# Fitting a nanobody to a mango protein

The surface covered by this nanobody was largely helical and nonpolar, with neighbouring loops supplying further hydrophobic side chains and an exposed aspartate. It belonged to the probable disease resistance protein At1g52660 from Mangifera indica, possibly just one domain of it. Every structure and binding effect described here was predicted by computation, not measured.

Target: MGCDKTFTVGTLTKQESWALFKELVGMDVENSIISSIAREVTAECDGLPIAIVTVARALKNRGMYEWRDALQQLKRSTSTNIEGMHENIS

Starting nanobody: EVQLVESGGGQVETGGSLRLSCQASGSISDIFLMAWFRQRPGKEREFVATILIILSPTTYGSSVKGRFTISRDNAKSTVYLQMNSLKPEDTAVYYCYAKAGGRQSWGQGTQVTVSS

Here is the predicted structure of the unmutated complex.
């Protein structure tokens, strides 16, 4: 995959984003125990190819803890006050 | 909101080096990744390098891979772009970028000029 061509400021569709993410992570991520987290991580990249590529490379071959941690960091600013309340509850 | 301020641009000869800095401020705990883009004269803004805050993995544009290195200093909320073996085609305005949740932030840009 020529990653440089996908690094414009243009935005991928949800389907294009998921396809790119799956290709980069490899293994059958769609049918793995991390599938729902991986879909959320992909969605949080907002169709931005540089985010998708970098996240996929960082999380490839990582365990559930790293995947969950990455997702939480991606979600913090969009739900900042709500996430603080949820953390207190759990 | 995240605010970004670039510094370190300037004029350098072919084969030389420069180090760009980008200081982040504001809601810096929300930052997921930081990156450098550049806009060469008459061209669209293009990707240069990025670093994730978690685990600090990096990705580079093919034209700069092997010559440029992105790094960060957690103590100062600063990312750097070390640019070595500079070429005239690296002449551009370099912009710092941060993705924080669903929002994007850009710096004002810093000019890099590589003379023959």
């Amino acid at each position: 995959m020529g990653c440089d061509k996908t690094f414009t400021v243009g935005t991928l569709t949800k389907q294009e984003s998921w396809a790119l993410f799956k290709e980069l992570v490899g293994m059958d991520v769609e049918n793995s125990i991390i599938s729902s987290i991986a879909r959320e991580v992909t969605a949080e990249c907002d169709g931005l190819p540089i985010a998708i590529v970098t996240v996929a490379r960082a999380l490839k071959n990582r365990g559930m803890y790293e995947w969950r941690d990455a997702l939480q960091q991606l979600k913090r600013s969009t739900s900042t006050n709500i996430e603080g309340m949820h953390e207190n509850i759990s | 909101e995240v605010q970004l301020v670039e510094s370190g641009g300037g004029q350098v000869e072919t084969g030389g080096s420069l180090r760009l800095s980008c200081q982040a401020s504001g809601s810096i705990s929300d930052i997921f990744l930081m990156a450098w883009f550049r806009q060469r004269p008459g061209k669209e803004r293009e990707f240069v390098a990025t670093i994730l805050i978690i685990l600090s993995p990096t990705t580079y544009g093919s034209s700069v891979k092997g010559r440029f290195t992105i790094s960060r200093d957690n103590a100062k909320s600063t990312v750097y772009l070390q640019m070595n073996s500079l070429k005239p085609e690296d002449t551009a305005v370099y912009y710092c970028y941060a993705k924080a949740g669903g929002r994007q932030s850009w710096g004002q840009g810093t000019q890099v000029t590589v003379s023959s």

Numbering runs sequentially along each chain, without an antibody scheme. All changes were made to the binder, each time starting from the running best.

## 1. D30L/L55Q/P57M

Following D30L/L55Q/P57M, the complex was predicted to be far less stable. In the binder, CDR2's P57 had rested against target T54 and A58, CDR1's D30 had grazed target S77, and L55 had lacked a regular partner. The variant could not be placed reliably, leaving the cause unclear.

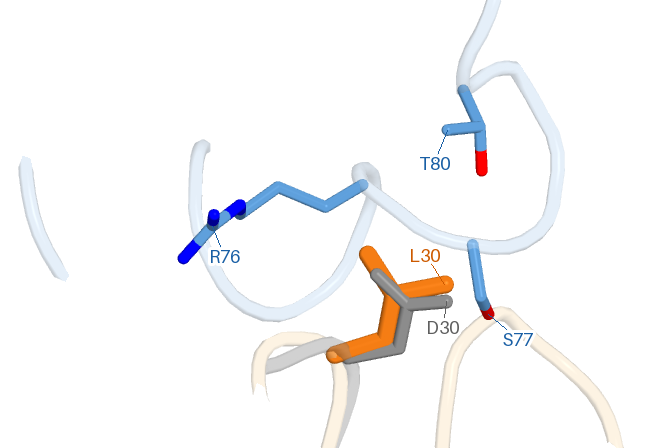
D30L overlaid on the earlier pose, with the old side chain gray, the new one orange, and target R76, S77 and T80 blue. Here and below, any dashes link polar atoms that lie close in one sampled model; the text goes by what most predictions agree on, which may be fewer bonds.

## 2. F32L/I54A/S56G

With F32L/I54A/S56G, the nanobody was expected to bind far more readily and became the running best. CDR1 position 32 exchanged target L74 for C45. In CDR2, A54 only brushed target Q73 and S77, where isoleucine had packed against A70 and Q73; position 56 stayed off the interface.

The pose shifted, bringing binder L55 onto target A70, Q73 and L74, while binder F37 lost target I50 and binder Y97 lost target L48. Smaller side chains may have let the loops settle differently, but no single change could be credited.

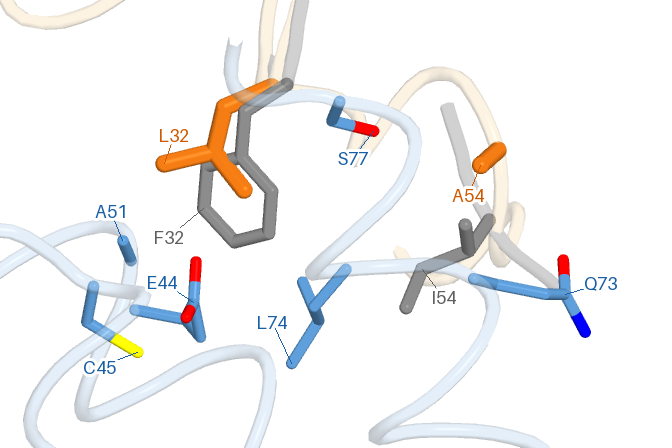
F32L/I54A near target C45, Q73, L74 and S77, with the old binder overlaid on the new pose.

## 3. L32I/L33Y/T59I

For L32I/L33Y/T59I, predicted binding was greatly weakened relative to the running best. Binder L32 had met target C45, binder L33 had nestled against target L48, I50 and A51, and binder T59 had hydrogen-bonded to target T54. No dependable pose emerged. Tyrosine may have crowded the nonpolar patch, and isoleucine lacked threonine's bonding hydroxyl.

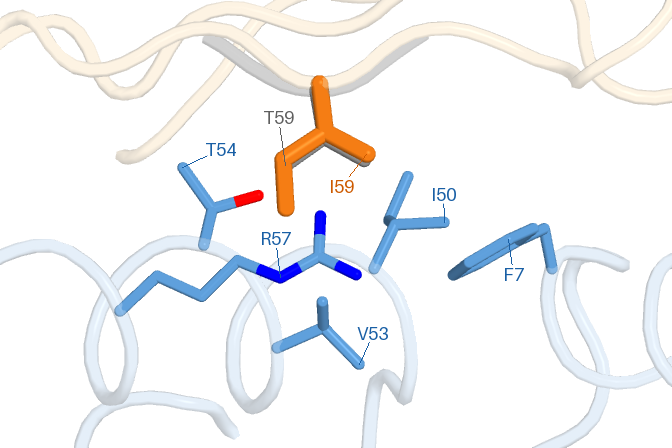
T59I overlaid on the earlier pose, near target I50, V53, T54 and R57.

## 4. L33F/L52V/L55W

L33F/L52V/L55W appeared highly detrimental to modelled binding. Each replaced leucine had been engaged: L33 with the patch around target I50, L52 with target T54 and V55, and L55 with the helix bearing target L74. The variant's placement was uncertain, suggesting that hydrophobic character without the matching shape was insufficient.

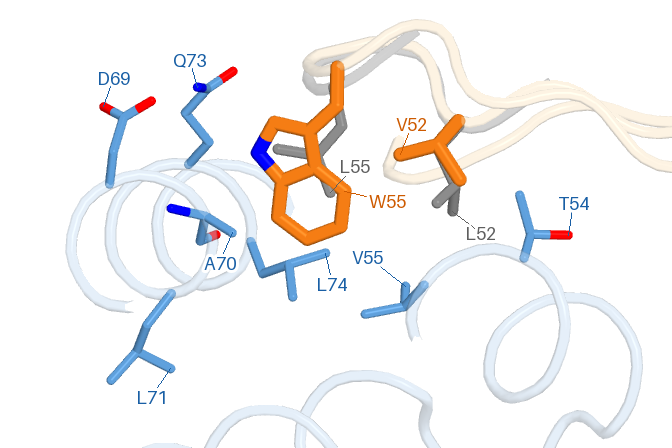
L52V/L55W overlaid on the earlier pose, near target T54, V55, A70 and L74.

## 5. P57A

Following P57A, the computed complex was more stable, and the change was kept. The CDR2 proline had leaned on target A58, whereas alanine only skimmed target T54 and A58. These contacts did not explain the gain; removing proline's backbone constraint may have eased the loop.

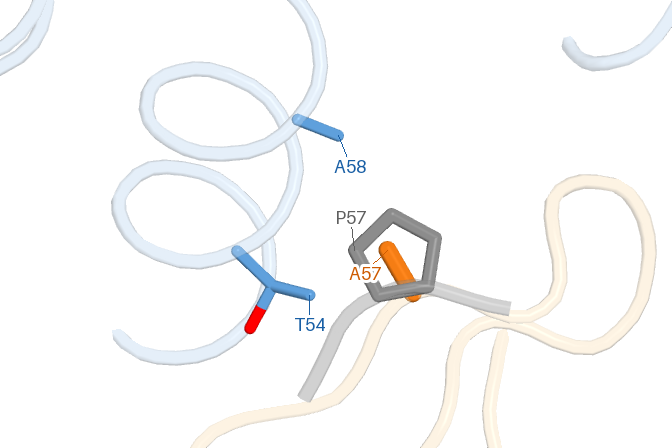
P57A beside target T54 and A58.

## 6. L33D

Carrying L33D, the nanobody was predicted to bind far less readily. Leucine had covered target L48, I50 and A51, and the aspartate variant had no trustworthy pose. Burying a charge among those nonpolar side chains would probably have stripped away its water without supplying a partner.

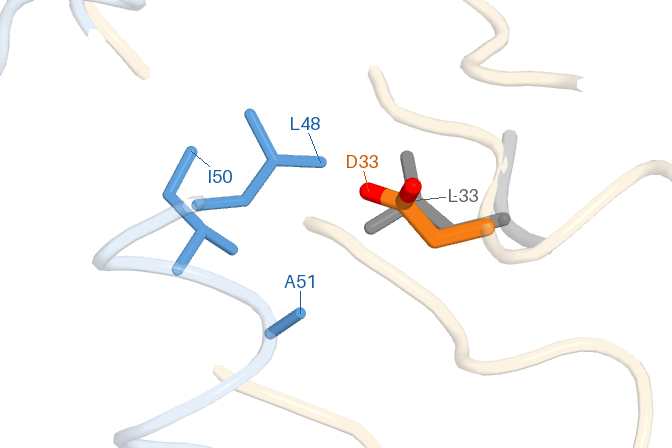
L33D beside target L48, I50 and A51.

## 7. I53L

For I53L, predicted binding was essentially unchanged, and the running best stood. Neither isomer made lasting target contact from this CDR2 position, which probably explained the indifference.

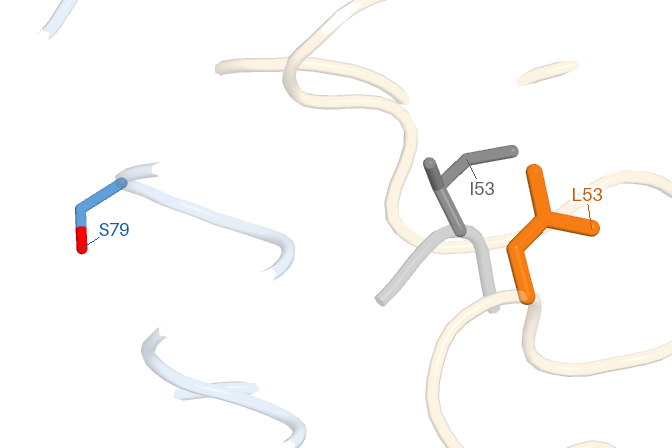
I53L with target S79.

## 8. K99R

K99R appeared beneficial to computed binding and was carried forward. The CDR3 lysine had formed a salt bridge with target D46 and lain against target L48. Arginine preserved both and added hydrogen bonds to target T11 and the D46 backbone. Its broad guanidinium group, able to donate in several directions, probably suited this polar spot better.

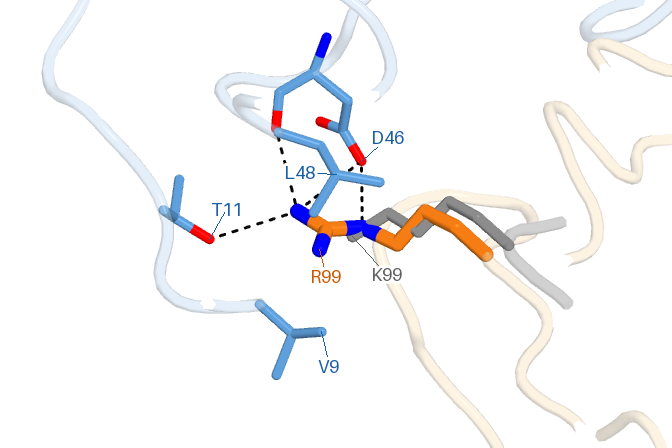
K99R among target V9, T11, D46 and L48.

## 9. D30H/L32Y/T59S

After D30H/L32Y/T59S, the modelled complex was less stable. Binder H30 reached target T80, and binder Y32 hydrogen-bonded to the target's C45 backbone while touching its S77 and T78. Binder S59 retained the bond to target T54. The added contacts left the decline unexplained.

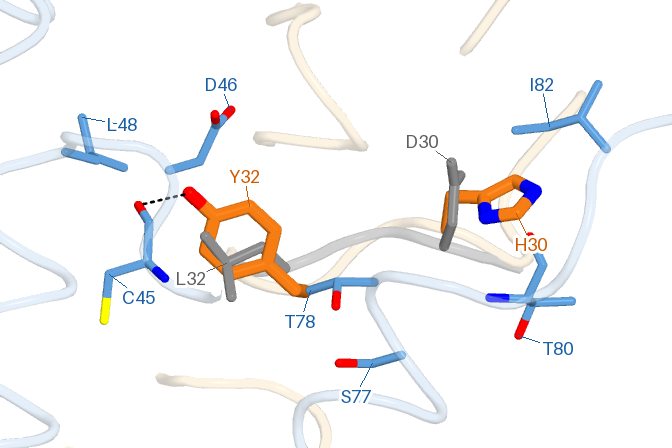
D30H/L32Y near target C45, S77, T78 and T80.

## 10. D30S/L32Y/L52F

With D30S/L32Y/L52F, the nanobody was expected to bind much less readily. Binder S30 made a backbone hydrogen bond with target S77, and position 32 left target C45 for L74 and S77. Binder F52 kept target V55 but traded A51 and T54 for L74.

As the pose shifted, binder L33 lost target L48, and binder L55 slid from target Q73 and L74 to A58 and L59. The added aromatic bulk may have displaced these leucines.

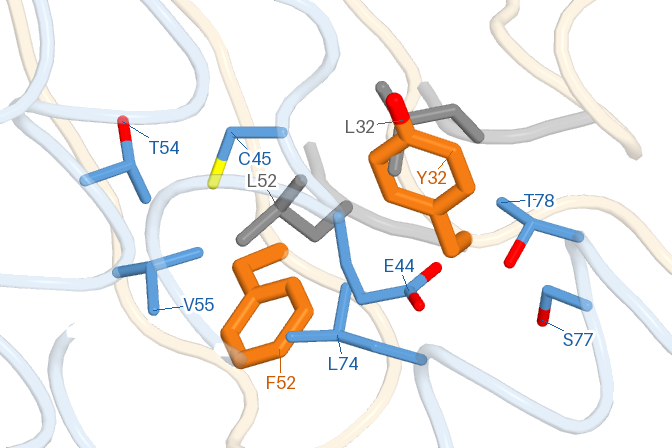
L32Y/L52F near target C45, V55, L74 and S77.

## 11. L33M

For L33M, the prediction was weaker binding than the running best. Methionine met the same target L48, I50 and A51, and binder D30 gained target T80, so lost partners were not the explanation. Branched leucine may have fitted more snugly than the longer, more flexible chain.

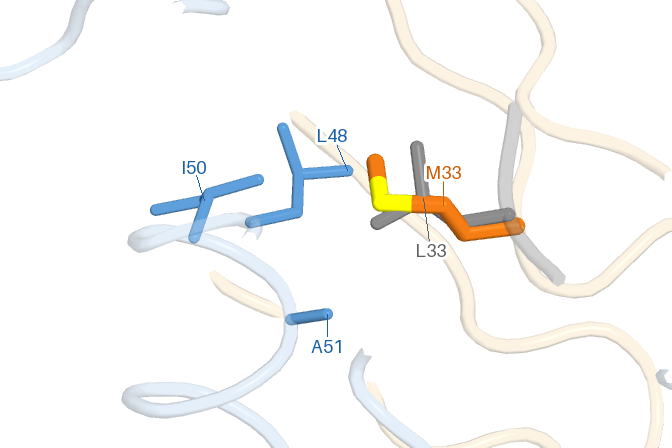
L33M beside target L48, I50 and A51.

## 12. R103T

R103T appeared inconsequential for predicted binding and was not adopted. Neither residue engaged the target consistently, so this CDR3 charge probably contributed little.

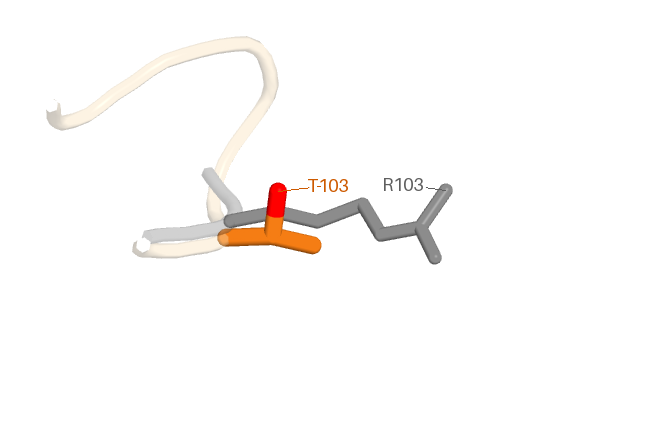
R103T, with no target residue near enough to draw.

## 13. D30G

Following D30G, the computed complex was about equally stable, and aspartate stayed. It had only grazed target S77 and T78, whereas glycine formed a backbone-to-backbone hydrogen bond with S77. At the interface's edge, that bond may merely have replaced one to water.

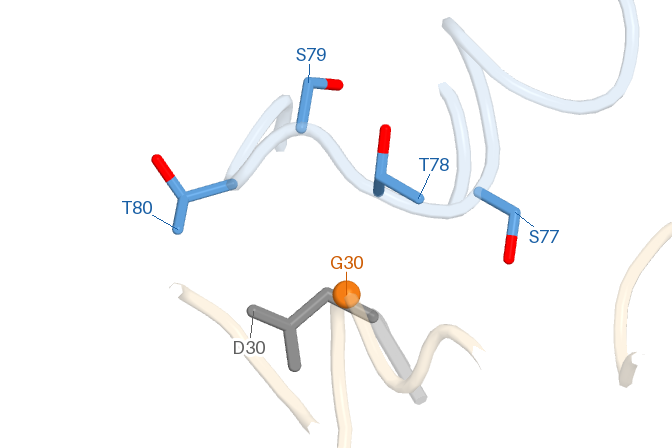
D30G alongside target S77, T78, S79 and T80.

## 14. A54S

Bearing A54S, the nanobody was predicted to bind much as before, so alanine remained. Serine maintained contact with target Q73 and hydrogen-bonded to its backbone, but binder L52 lost target A51. Gain and loss may have cancelled.

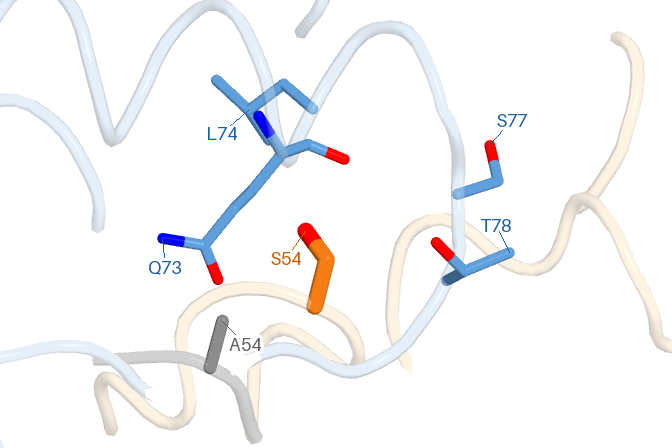
A54S near target Q73, L74, S77 and T78.

## 15. D30N/L33M/A54L

For D30N/L33M/A54L, modelled binding weakened relative to the running best. Binder N30 stayed peripheral, M33 lacked leucine's contact with target A51, and binder position 54 switched from target Q73 to R76. Binder R99 also lost its hydrogen bonds to target T11 and the D46 backbone. L33M, unfavorable alone in step 11, plausibly contributed.

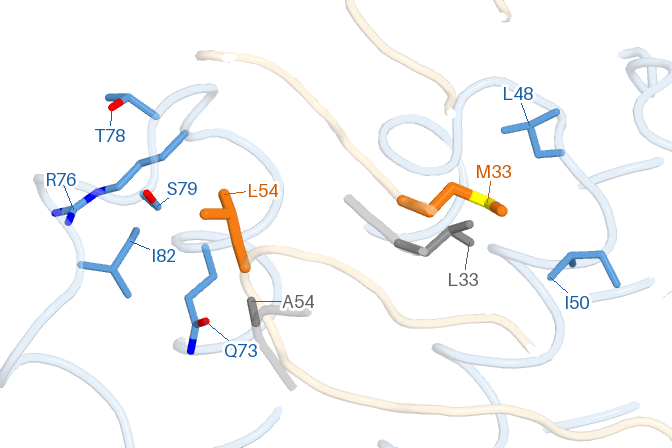
L33M/A54L near target L48, I50, Q73 and R76.

## 16. A54T/L55E/R99V

A54T/L55E/R99V appeared detrimental to predicted binding. In a different pose, the new threonine hydrogen-bonded to target Q73. Binder E55 abandoned leucine's site and bonded to target Y65, close to the like charges of target E66 and D69. Binder V99 lay against target A51 and V55, without arginine's salt bridge or hydrogen bonds. Both repulsion and the missing polar anchor may have mattered.

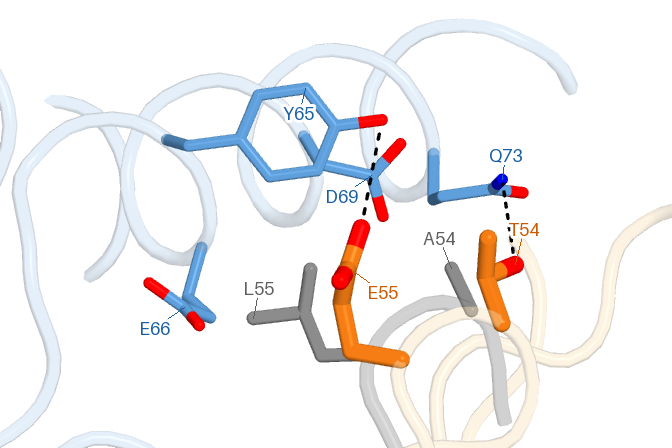
A54T/L55E near target Y65, E66, D69 and Q73, with the old binder overlaid on the new pose.

## 17. D30E

After D30E, the complex was expected to be about as stable, and the running best stood. Glutamate kept the charge and still only brushed target S77, consistent with a tolerant edge position.

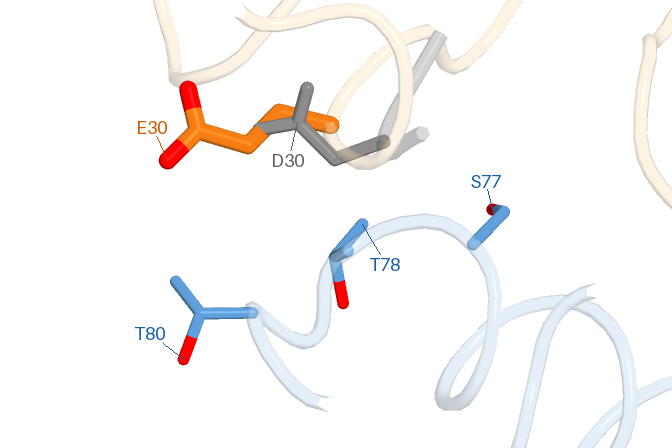
D30E near target S77, T78 and T80.

## 18. L32F

With L32F, the nanobody was predicted to bind less readily. The restored phenylalanine kept target C45 and added A51, L74 and T78, but binder R99 lost its hydrogen bond to target T11. The larger ring may have disturbed the fit nearby. This reversal supported leucine here, without showing that it explained all of step 2.

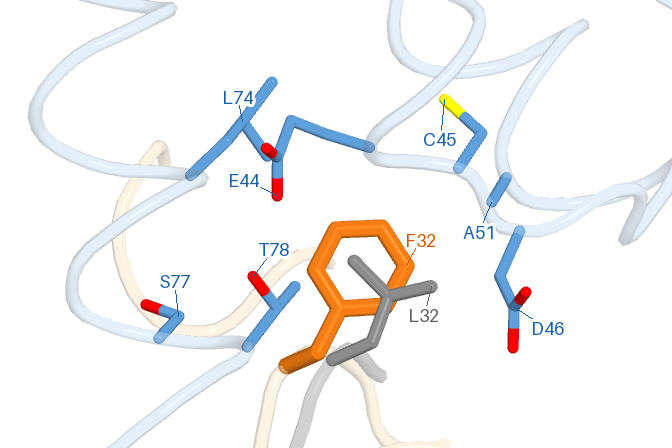
L32F among target C45, A51, L74 and T78.

## The overall best and what the target favored

The overall best came from step 8 and carried F32L/I54A/S56G/P57A/K99R. Its predicted binding was far better than the starting design's, and its interface was modelled with confidence.

Final nanobody: EVQLVESGGGQVETGGSLRLSCQASGSISDILLMAWFRQRPGKEREFVATILIALGATTYGSSVKGRFTISRDNAKSTVYLQMNSLKPEDTAVYYCYARAGGRQSWGQGTQVTVSS

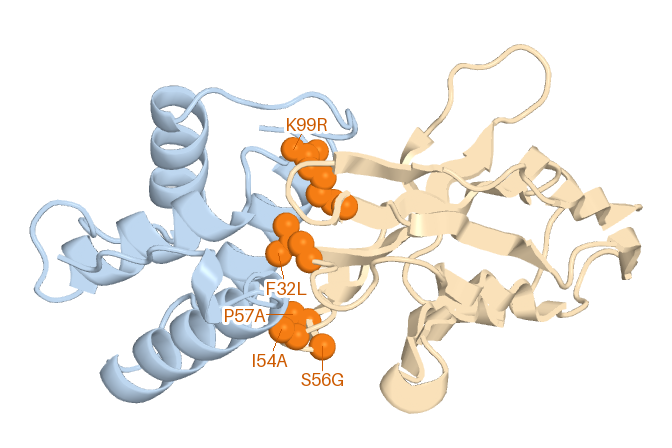
The final complex, with the target pale blue, the binder pale orange, and side chains differing from the start as orange spheres.

The predictions favored medium-sized nonpolar side chains in the binder's loops: L32 against target C45, L33 against target L48, I50 and A51, L52 against target A51, T54 and V55, and L55 against target A70, Q73 and L74. Only positions 32 and 33 among these were tested singly. Binder F37, F47, T50, Y97 and W106, never varied, covered the target's F7, V9 and I50.

For polar contacts, they favored arginine at binder position 99, engaging target D46 and T11, while binder T59 supplied a hydroxyl to target T54. Alanine was preferred to proline at binder position 57, and small residues suited binder position 54. Single changes at binder positions 30, 53 and 103 made little difference.

The predictions argued against aspartate or methionine at binder position 33 and an aromatic ring at 32. Less directly, combined changes cautioned against aromatic bulk at binder positions 33, 52 and 55, an acid at 55, and removing the positive charge at 99.